# Fitting a nanobody to a Bacteroidales sortase

This site on a Bacteroidales sortase mixes three kinds of chemistry. A strand offers backbone hydrogen bonds, nonpolar side chains offer surface to bury, and charged groups of both signs lie among them. A binder has to cover the nonpolar parts while compensating polar groups for the water they lose.

Target: MKIYHGSTEIIHTPTILETQRFLDFGKGFYTTTNYEQAQRWALIKQKRIGTNAEAIVNVYNFDEKMLESDIFRVKLYKYTDEAWLDFIVTNRRTIAPHDFDIVMGAVANDTLYQTLTLYETGILTKQETIVRLKAHILFDQLSFHTAEVLKHVKFEDSVNLVL

Starting nanobody: EVQLLESGGGLVQPGGSLRLSCAASGRTDNIDAMGWFRQAPGKGREFVATISLDNGKTYYGDSVKGRFTISRDNSKNTAYLQMNSLRAEDTAVYYCAAELGSYYVSRYESNMYYWGQGTQVTVSS

Modelled complex:
């Protein structure tokens, strides 16, 4: 399967970077199967750094059969349900890693970030939070959380988004 | 909320059989898999079996393959564990567990969202 990562750099060998921000699925290398989503991420990252930065979509191949194999610990969230919400909230509150190699599911955007904050502060119940989250169209991300699984994310190409 | 209710535990002789049941009730629409884990005294929780409620695909722990069979009745939101050729090492508390919203059936305790209270299985002469 083809997967994409929006960046300001060509990334031949993906790694798990230490970051200071909340990540919905924890520390990892985040990809999407939606090319337009990866373009948006690349442009957002370019804008953050400045007009001289590049906007690049990195293209990788990953064997989809690895998602069903016994080799890796995999969690693929179908919905923004109770399990997804608890996982997101735990990863936002703690540094302790979960034990999955691969996670897939919806990722909160800026608008939904406010809803998650209301839940975390006790203003919304879990059910009220889930109902509000289902009202939005979200894009799934496929995230890789160990060096071992990243050996299977094979660089194919990169696209420079010339403005 | 979801509640998982186990039944069918008990005392059985070596070589005997038991059938465990786990009925899910409440908001069950997002339950995609059900399974069984067990815990012997002084040991960690061990994977026994899981079944997809969507397509019926099954996974078994190595220690129970060929002796245990997991099955489902989606009309009752119930999973069954048929345990044959029971051995003393099968003595444990058996916990039903359910996985929410997943495309693939997991074998990992950490993927299970709901847990039953457990039912005791004792294999003794």

All structures and binding changes here are computed by a model, and none is measured. Residues are numbered sequentially along each chain, without an antibody numbering scheme. Every substitution is in the nanobody, and each variant is compared with the baseline, the best design so far.

## CDR3 along the target strand

Leu100 touches target Ala83 and makes a backbone hydrogen bond to target Lys75, while Tyr104 rests against target Leu67, Glu68 and Leu76. Would ordering Leu100→Tyr/Tyr104→Phe give a better binder than the starting design?

Prediction: No, a worse binder. The model cannot place this variant reliably, so its contacts are unknown. A ring at position 100 may be too bulky, or the hydroxyl at 104 may be missed.

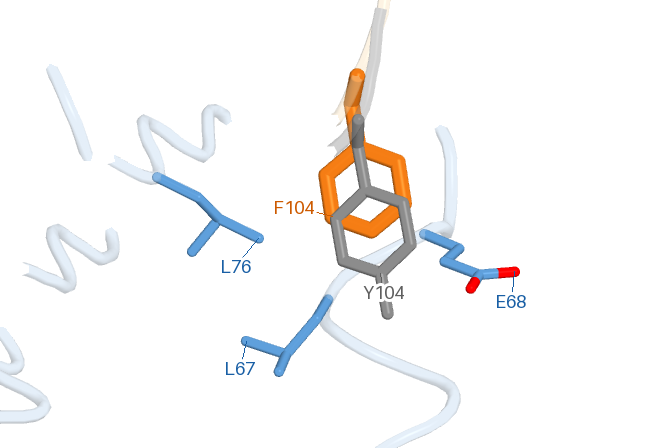
Tyr104→Phe near target Leu67, Glu68 and Leu76, with the old side chain gray, the new one orange and target residues blue. The close-ups each come from a single predicted structure, whose polar contacts are dashed; the discussion ignores those that don't recur across predictions.

Tyr103 lies against target Leu76 and Lys78, and Tyr104 against target Leu67, Glu68 and Leu76. Tyr103→Trp/Tyr104→Ile: keep or toss?

Prediction: Keep; modelled binding improves, and this becomes the baseline. Trp103 retains both partners, reaches target Met104 and forms a main-chain hydrogen bond with target Leu76. Ile104 covers the same residues as before, and binder Tyr108 gains a hydrogen bond to the backbone of target Phe72. The two more hydrophobic side chains may together seat the loop better along the strand.

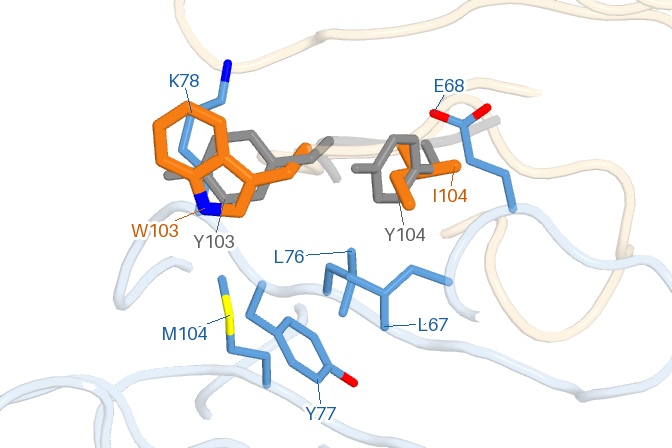
Tyr103→Trp/Tyr104→Ile beside target Leu67, Glu68, Leu76, Lys78 and Met104.

Trp103 now covers target Leu76, Lys78 and Met104, while Asn111 hydrogen-bonds to target Val74 and Lys75 and touches target Phe100. Does Trp103→Asp/Asn111→Leu strengthen, weaken or preserve binding?

Prediction: Weakens it greatly, by this estimate. No dependable complex emerges. Aspartate would put a charge against largely nonpolar surface, and leucine cannot make side-chain hydrogen bonds, so either could be responsible.

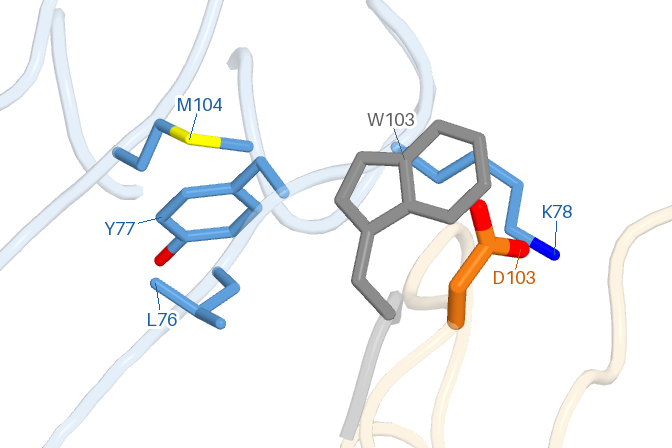
Trp103→Asp overlaid on the baseline pose, near target Leu76, Lys78 and Met104.

## The acidic helix

Ile104 contacts target Leu67, Glu68 and Leu76. Tyr113 lies on the target helix bearing Glu82, Ala83 and Asp86, and hydrogen-bonds to target Asp86 and Lys126. If Ile104→Leu/Tyr113→Asn is introduced, does binding go down?

Prediction: Yes, computed binding drops sharply, and the pose is uncertain. Asparagine is probably too short to replace tyrosine's packing and hydrogen bonds, although the altered branching at 104 may also matter.

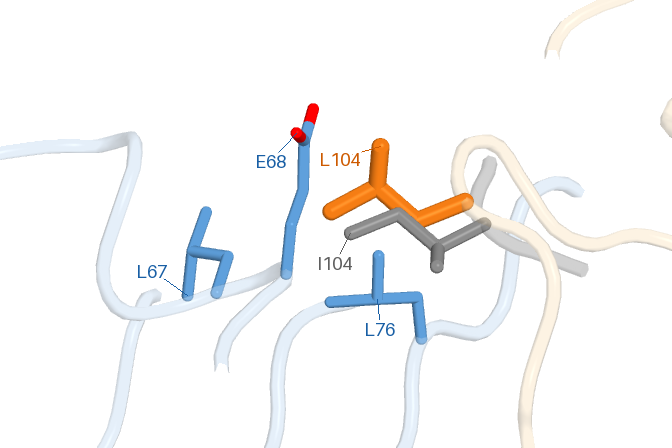
Ile104→Leu with target Leu67, Glu68 and Leu76.

Arg27, in CDR1, forms a salt bridge with target Glu82 and a hydrogen bond with target Gln127. Tyr113 also touches Glu82 as it lies along the target helix. How does Arg27→Gly/Tyr113→His alter the interaction?

Prediction: The modelled interaction is greatly diminished, with no settled binding geometry. Histidine is aromatic but may not reach the partners of the tyrosine hydroxyl. Glycine also removes the arginine contacts and could loosen CDR1.

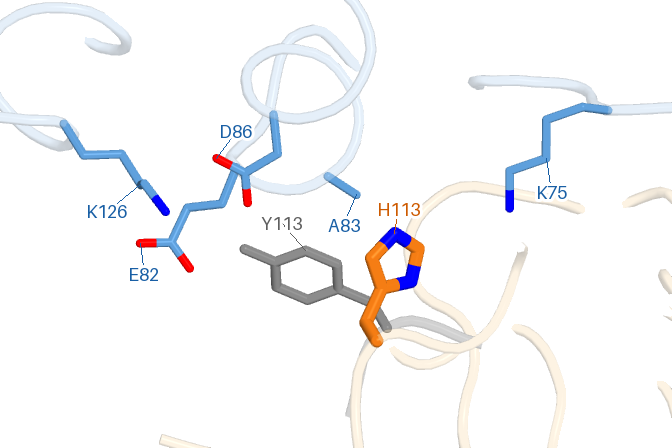
Tyr113→His among target Glu82, Ala83, Asp86 and Lys126.

## The strand and its flanking loops

Trp103 sits on target Leu76, Lys78 and Met104, while Tyr108 leans on target Arg73 and hydrogen-bonds to the backbone of target Phe72. Would Trp103→Ile/Tyr108→Glu make a better binder than the baseline?

Prediction: No, a far worse one, which the model cannot position with confidence. Glutamate could in principle pair with target Arg73, but losing two broad aromatic faces probably outweighs any such attraction.

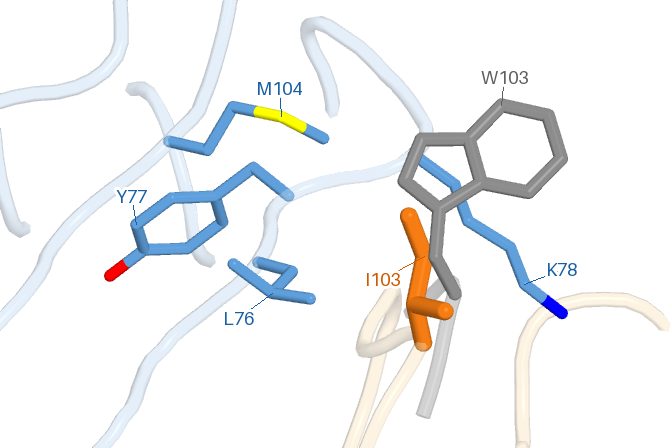
Trp103→Ile beside target Leu76, Tyr77, Lys78 and Met104.

Trp103 and Ile104 share target Leu76 and between them touch target Leu67, Glu68, Lys78 and Met104. Trp103→Gln/Ile104→Asn: keep or toss?

Prediction: Toss; expected binding worsens greatly. There is no trustworthy pose to inspect, but two polar amides are likely poor covers for the target's leucines.

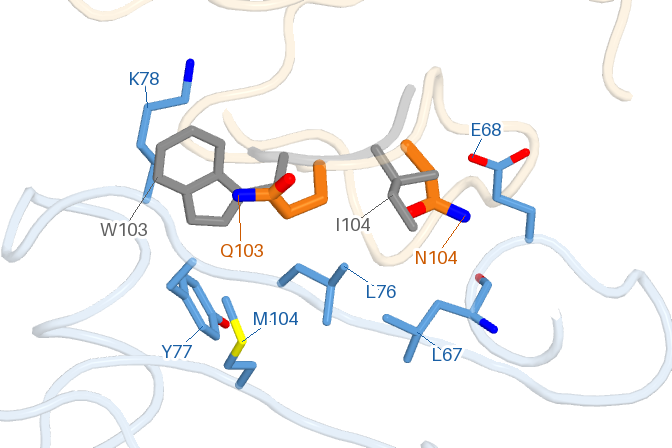
Trp103→Gln/Ile104→Asn overlaid on the baseline pose, near target Leu67, Leu76, Lys78 and Met104.

Target Lys78 makes a salt bridge with binder Asp32 and a main-chain hydrogen bond with binder Gly101. Does Asp32→Tyr/Gly101→Trp strengthen, weaken or preserve binding?

Prediction: Weakens it severely, by this estimate, leaving the new contacts undetermined. Tyrosine cannot supply the negative charge, and tryptophan may crowd a spot where the two backbones approach closely.

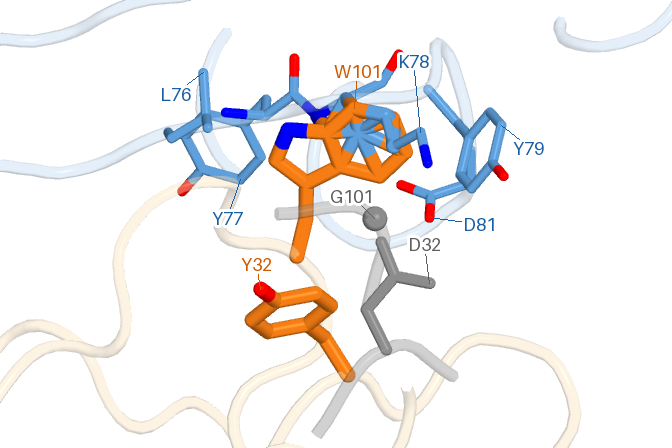
Asp32→Tyr/Gly101→Trp around target Tyr77, Lys78, Tyr79 and Asp81.

## Around target Arg73 and Phe100

Arg27 pairs with target Glu82 and Gln127, and Tyr108 meets target Arg73 and the backbone of target Phe72. If Arg27→Ser/Tyr108→Phe is introduced, does binding go down?

Prediction: No, computed binding goes up, and this becomes the baseline. Ser27 has no persistent target contact, while Phe108 nestles against target Phe72 and Arg73. Binder Ile104 trades target Leu67 for Val74. Binder Ser102 loses its hydrogen bond to target Leu76, and binder Asn111 its packing against target Lys75. The arginine contacts and the hydroxyl at 108 appear dispensable, but the contacts do not readily explain the gain.

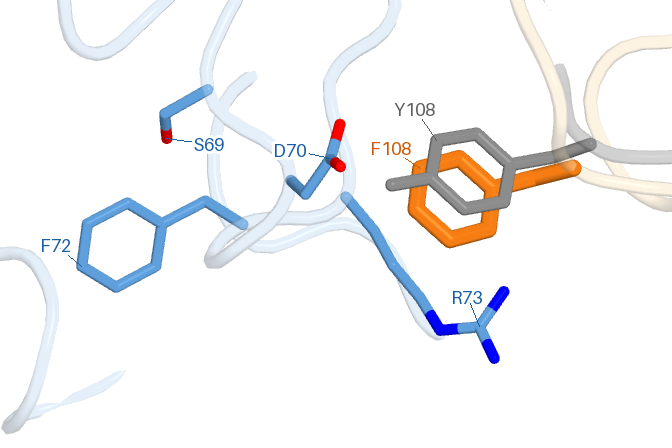
Tyr108→Phe near target Ser69, Asp70, Phe72 and Arg73.

Ile31 makes no lasting contact with the target, whereas Asn111 hydrogen-bonds to the backbone of target Val74 and touches target Phe100. How does Ile31→Thr/Asn111→Ala alter the interaction?

Prediction: The modelled interaction is greatly enhanced, and both substitutions enter the baseline. Thr31 likewise has no regular partner, and Ala111 only grazes target Lys75 and Phe100. Binder Phe108 now reaches target Phe100, although binder Leu100 loses target Asp81 and binder Arg107 loses its salt bridge with target Asp70. The small alanine may let the two phenyl rings meet, but an indirect effect of Thr31 cannot be excluded.

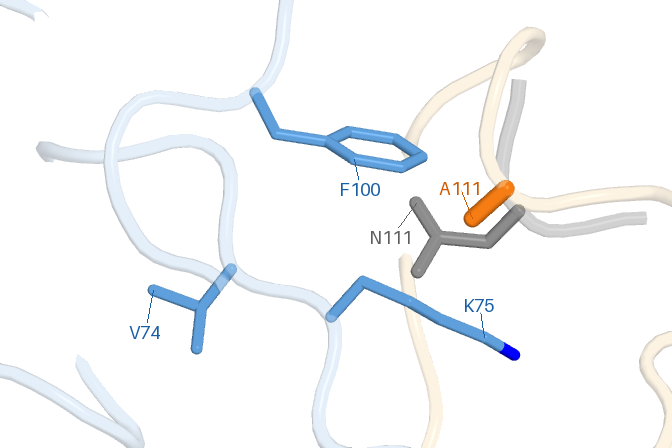
Asn111→Ala with target Val74, Lys75 and Phe100.

In this baseline, Trp103 touches target Leu76 and Lys78, and Phe108 touches target Arg73, Val74 and Phe100. Would ordering Trp103→Tyr/Phe108→Lys give a better binder?

Prediction: No, a worse binder. Tyr103 keeps the main-chain bond to target Leu76 and contacts target Leu76, Tyr77, Lys78 and Met104, but Lys108 retains only target Arg73. Lost nonpolar packing and neighboring positive charges at 108 are the likelier causes, even though binder Arg107 regains its salt bridge.

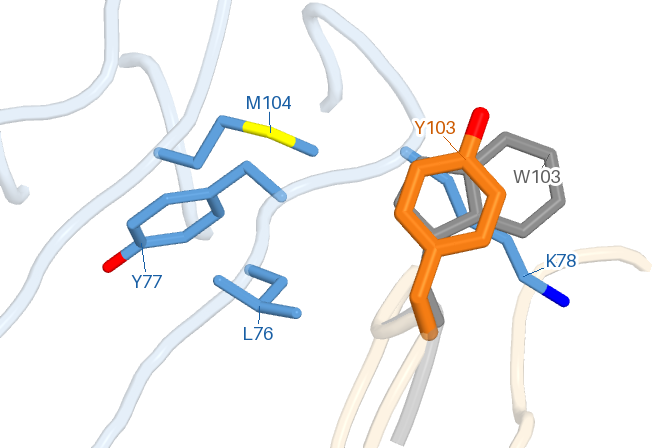
Trp103→Tyr beside target Leu76, Tyr77, Lys78 and Met104.

## From target Lys75 to the helix

Ser102 and Trp103 both hydrogen-bond to the backbone of target Leu76, and the tryptophan lies over target Leu76 and Lys78. Ser102→Tyr/Trp103→Asn: keep or toss?

Prediction: Toss; expected binding worsens greatly, and no clear pose is found. A ring at 102 apparently cannot stand in for one at 103, and it may obstruct the close approach to the strand.

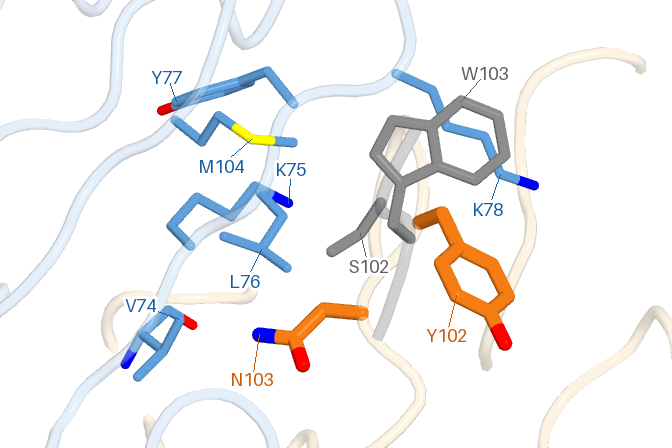
Ser102→Tyr/Trp103→Asn overlaid on the baseline pose, along target Val74 to Lys78 and Met104.

Glu99 forms a salt bridge with target Lys75. Leu100 bonds to that lysine through its backbone and rests on target Glu82 and Ala83. Does Glu99→Tyr/Leu100→Asn strengthen, weaken or preserve binding?

Prediction: Weakens it greatly, by this estimate. The geometry is too uncertain to read, but the likely cost is giving up a charge pair and a hydrophobic contact together.

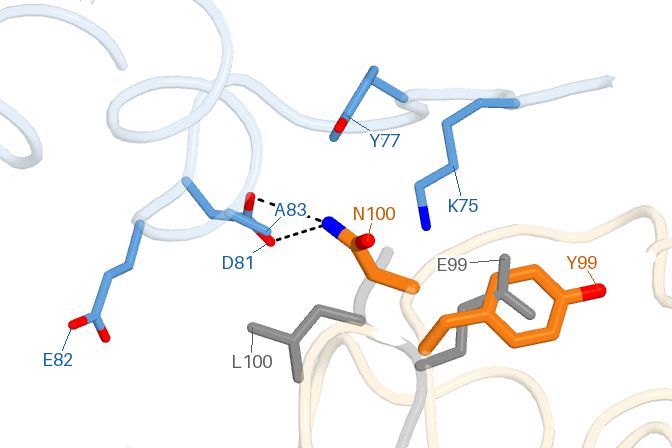
Glu99→Tyr/Leu100→Asn near target Lys75, Glu82 and Ala83.

Gly101 pairs with the backbone of target Lys78, and Ser110 hydrogen-bonds to target Asp99. If Gly101→Leu/Ser110→Lys is introduced, does binding go down?

Prediction: Yes, computed binding drops steeply, with no reliable placement on the target. Both variants that replace Gly101 fare badly, suggesting little room for a side chain there, though neither changes it alone.

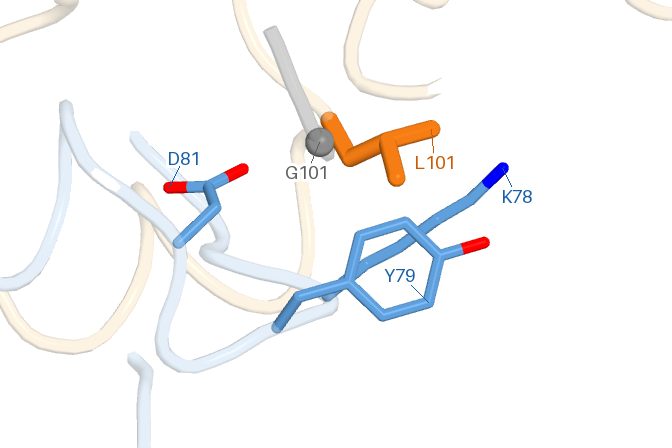
Gly101→Leu overlaid on the baseline pose, near target Lys78, Tyr79 and Asp81.

Leu100 and Tyr113 both lie against target Glu82 and Ala83, and the tyrosine hydrogen-bonds to target Asp86 and Lys126. How does Leu100→Pro/Tyr113→Leu alter the interaction?

Prediction: The modelled interaction is greatly diminished. Pro100 preserves the backbone bond to target Lys75, but each new side chain packs against only target Ala83. The hydrogen bonds from position 113 vanish, as does the one from binder Tyr114 to target Glu82. New contacts by binder Asn30 and Ile104 apparently cannot offset these losses along the helix.

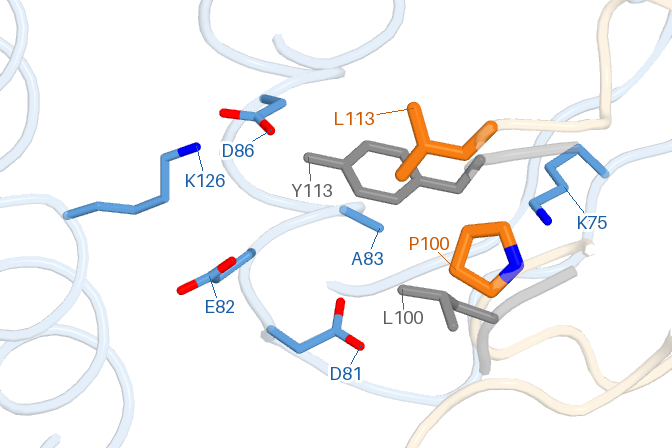
Leu100→Pro/Tyr113→Leu among target Lys75, Glu82, Ala83, Asp86 and Lys126.

## The target loops at Asp99 and Tyr77 to Tyr79

Asn30 touches target Tyr79, and Ser110 hydrogen-bonds to target Asp99. Would Asn30→Leu/Ser110→Arg make a better binder than the baseline?

Prediction: No, a worse binder. Leu30 still touches target Tyr79, and binder Arg107 recovers its salt bridge with target Asp70. Arg110 lies against target Asp99 and Phe100 without forming a hydrogen bond or salt bridge. The short serine may simply fit the aspartate better, which would also agree with the Lys110 variant.

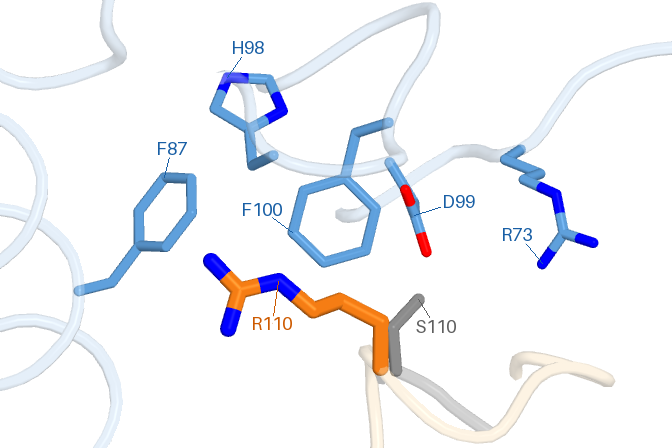
Ser110→Arg near target Arg73, Asp99 and Phe100.

Asn55, in CDR2, has no consistent target partner, while Trp103 covers target Leu76 and Lys78. Asn55→Asp/Trp103→Tyr: keep or toss?

Prediction: Either; expected binding is about the same, and the baseline stays. Asp55 also lacks a consistent partner. Tyr103 maintains the main-chain bond and packing while adding target Tyr77 and Met104. Either ring seems to serve, which points to Lys108 as the liability in Trp103→Tyr/Phe108→Lys.

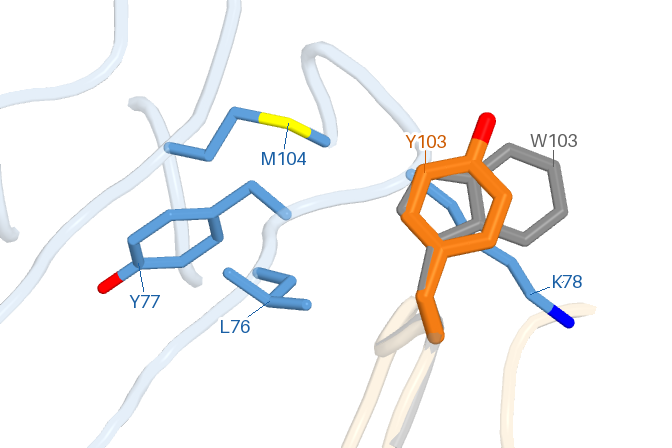
Trp103→Tyr with target Leu76, Tyr77, Lys78 and Met104.

## The whole interface

The best design overall carries Arg27→Ser/Ile31→Thr/Tyr103→Trp/Tyr104→Ile/Tyr108→Phe/Asn111→Ala. It is predicted to bind far better than the start, and its interface is modelled with confidence.

Final nanobody: EVQLLESGGGLVQPGGSLRLSCAASGSTDNTDAMGWFRQAPGKGREFVATISLDNGKTYYGDSVKGRFTISRDNSKNTAYLQMNSLRAEDTAVYYCAAELGSWIVSRFESAMYYWGQGTQVTVSS

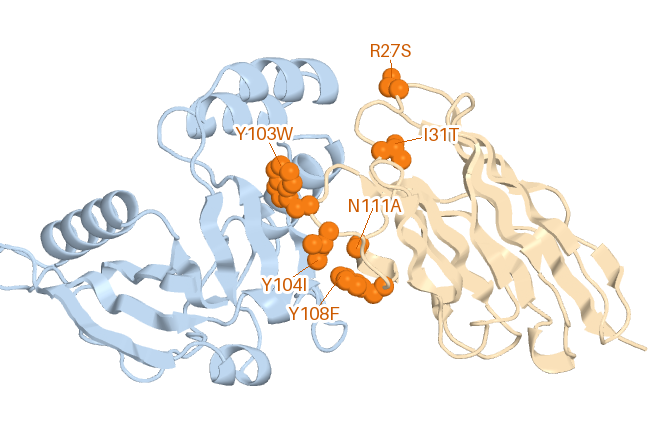
The final complex, with the target pale blue, the binder pale orange and side chains that differ from the start as orange spheres.

Because substitutions come in pairs, preferences at single positions remain inferences. The predictions favor a CDR3 whose residues 100 to 103 hydrogen-bond along target Lys75, Leu76 and Lys78, with leucine at 100, glycine at 101 and a small serine at 102. Binder Glu99 and Asp32 supply negative partners for the two target lysines.

For packing, they favor tryptophan or tyrosine at binder position 103 and a hydrophobic residue such as isoleucine at 104, both over target Leu76. They also favor binder Phe108 against target Arg73, Val74 and Phe100, accompanied by a small alanine at 111. Binder Tyr113 suits the acidic helix with both ring and hydroxyl, and binder Ser110 suits target Asp99.

The predictions disfavor nonaromatic residues at 103, bulk at 101 or 102, charge at 108, long basic side chains at 110 and shorter replacements for Tyr113. An opposite charge nearby on the target is not, by itself, reason to give up a well-fitted ring or hydrogen bond.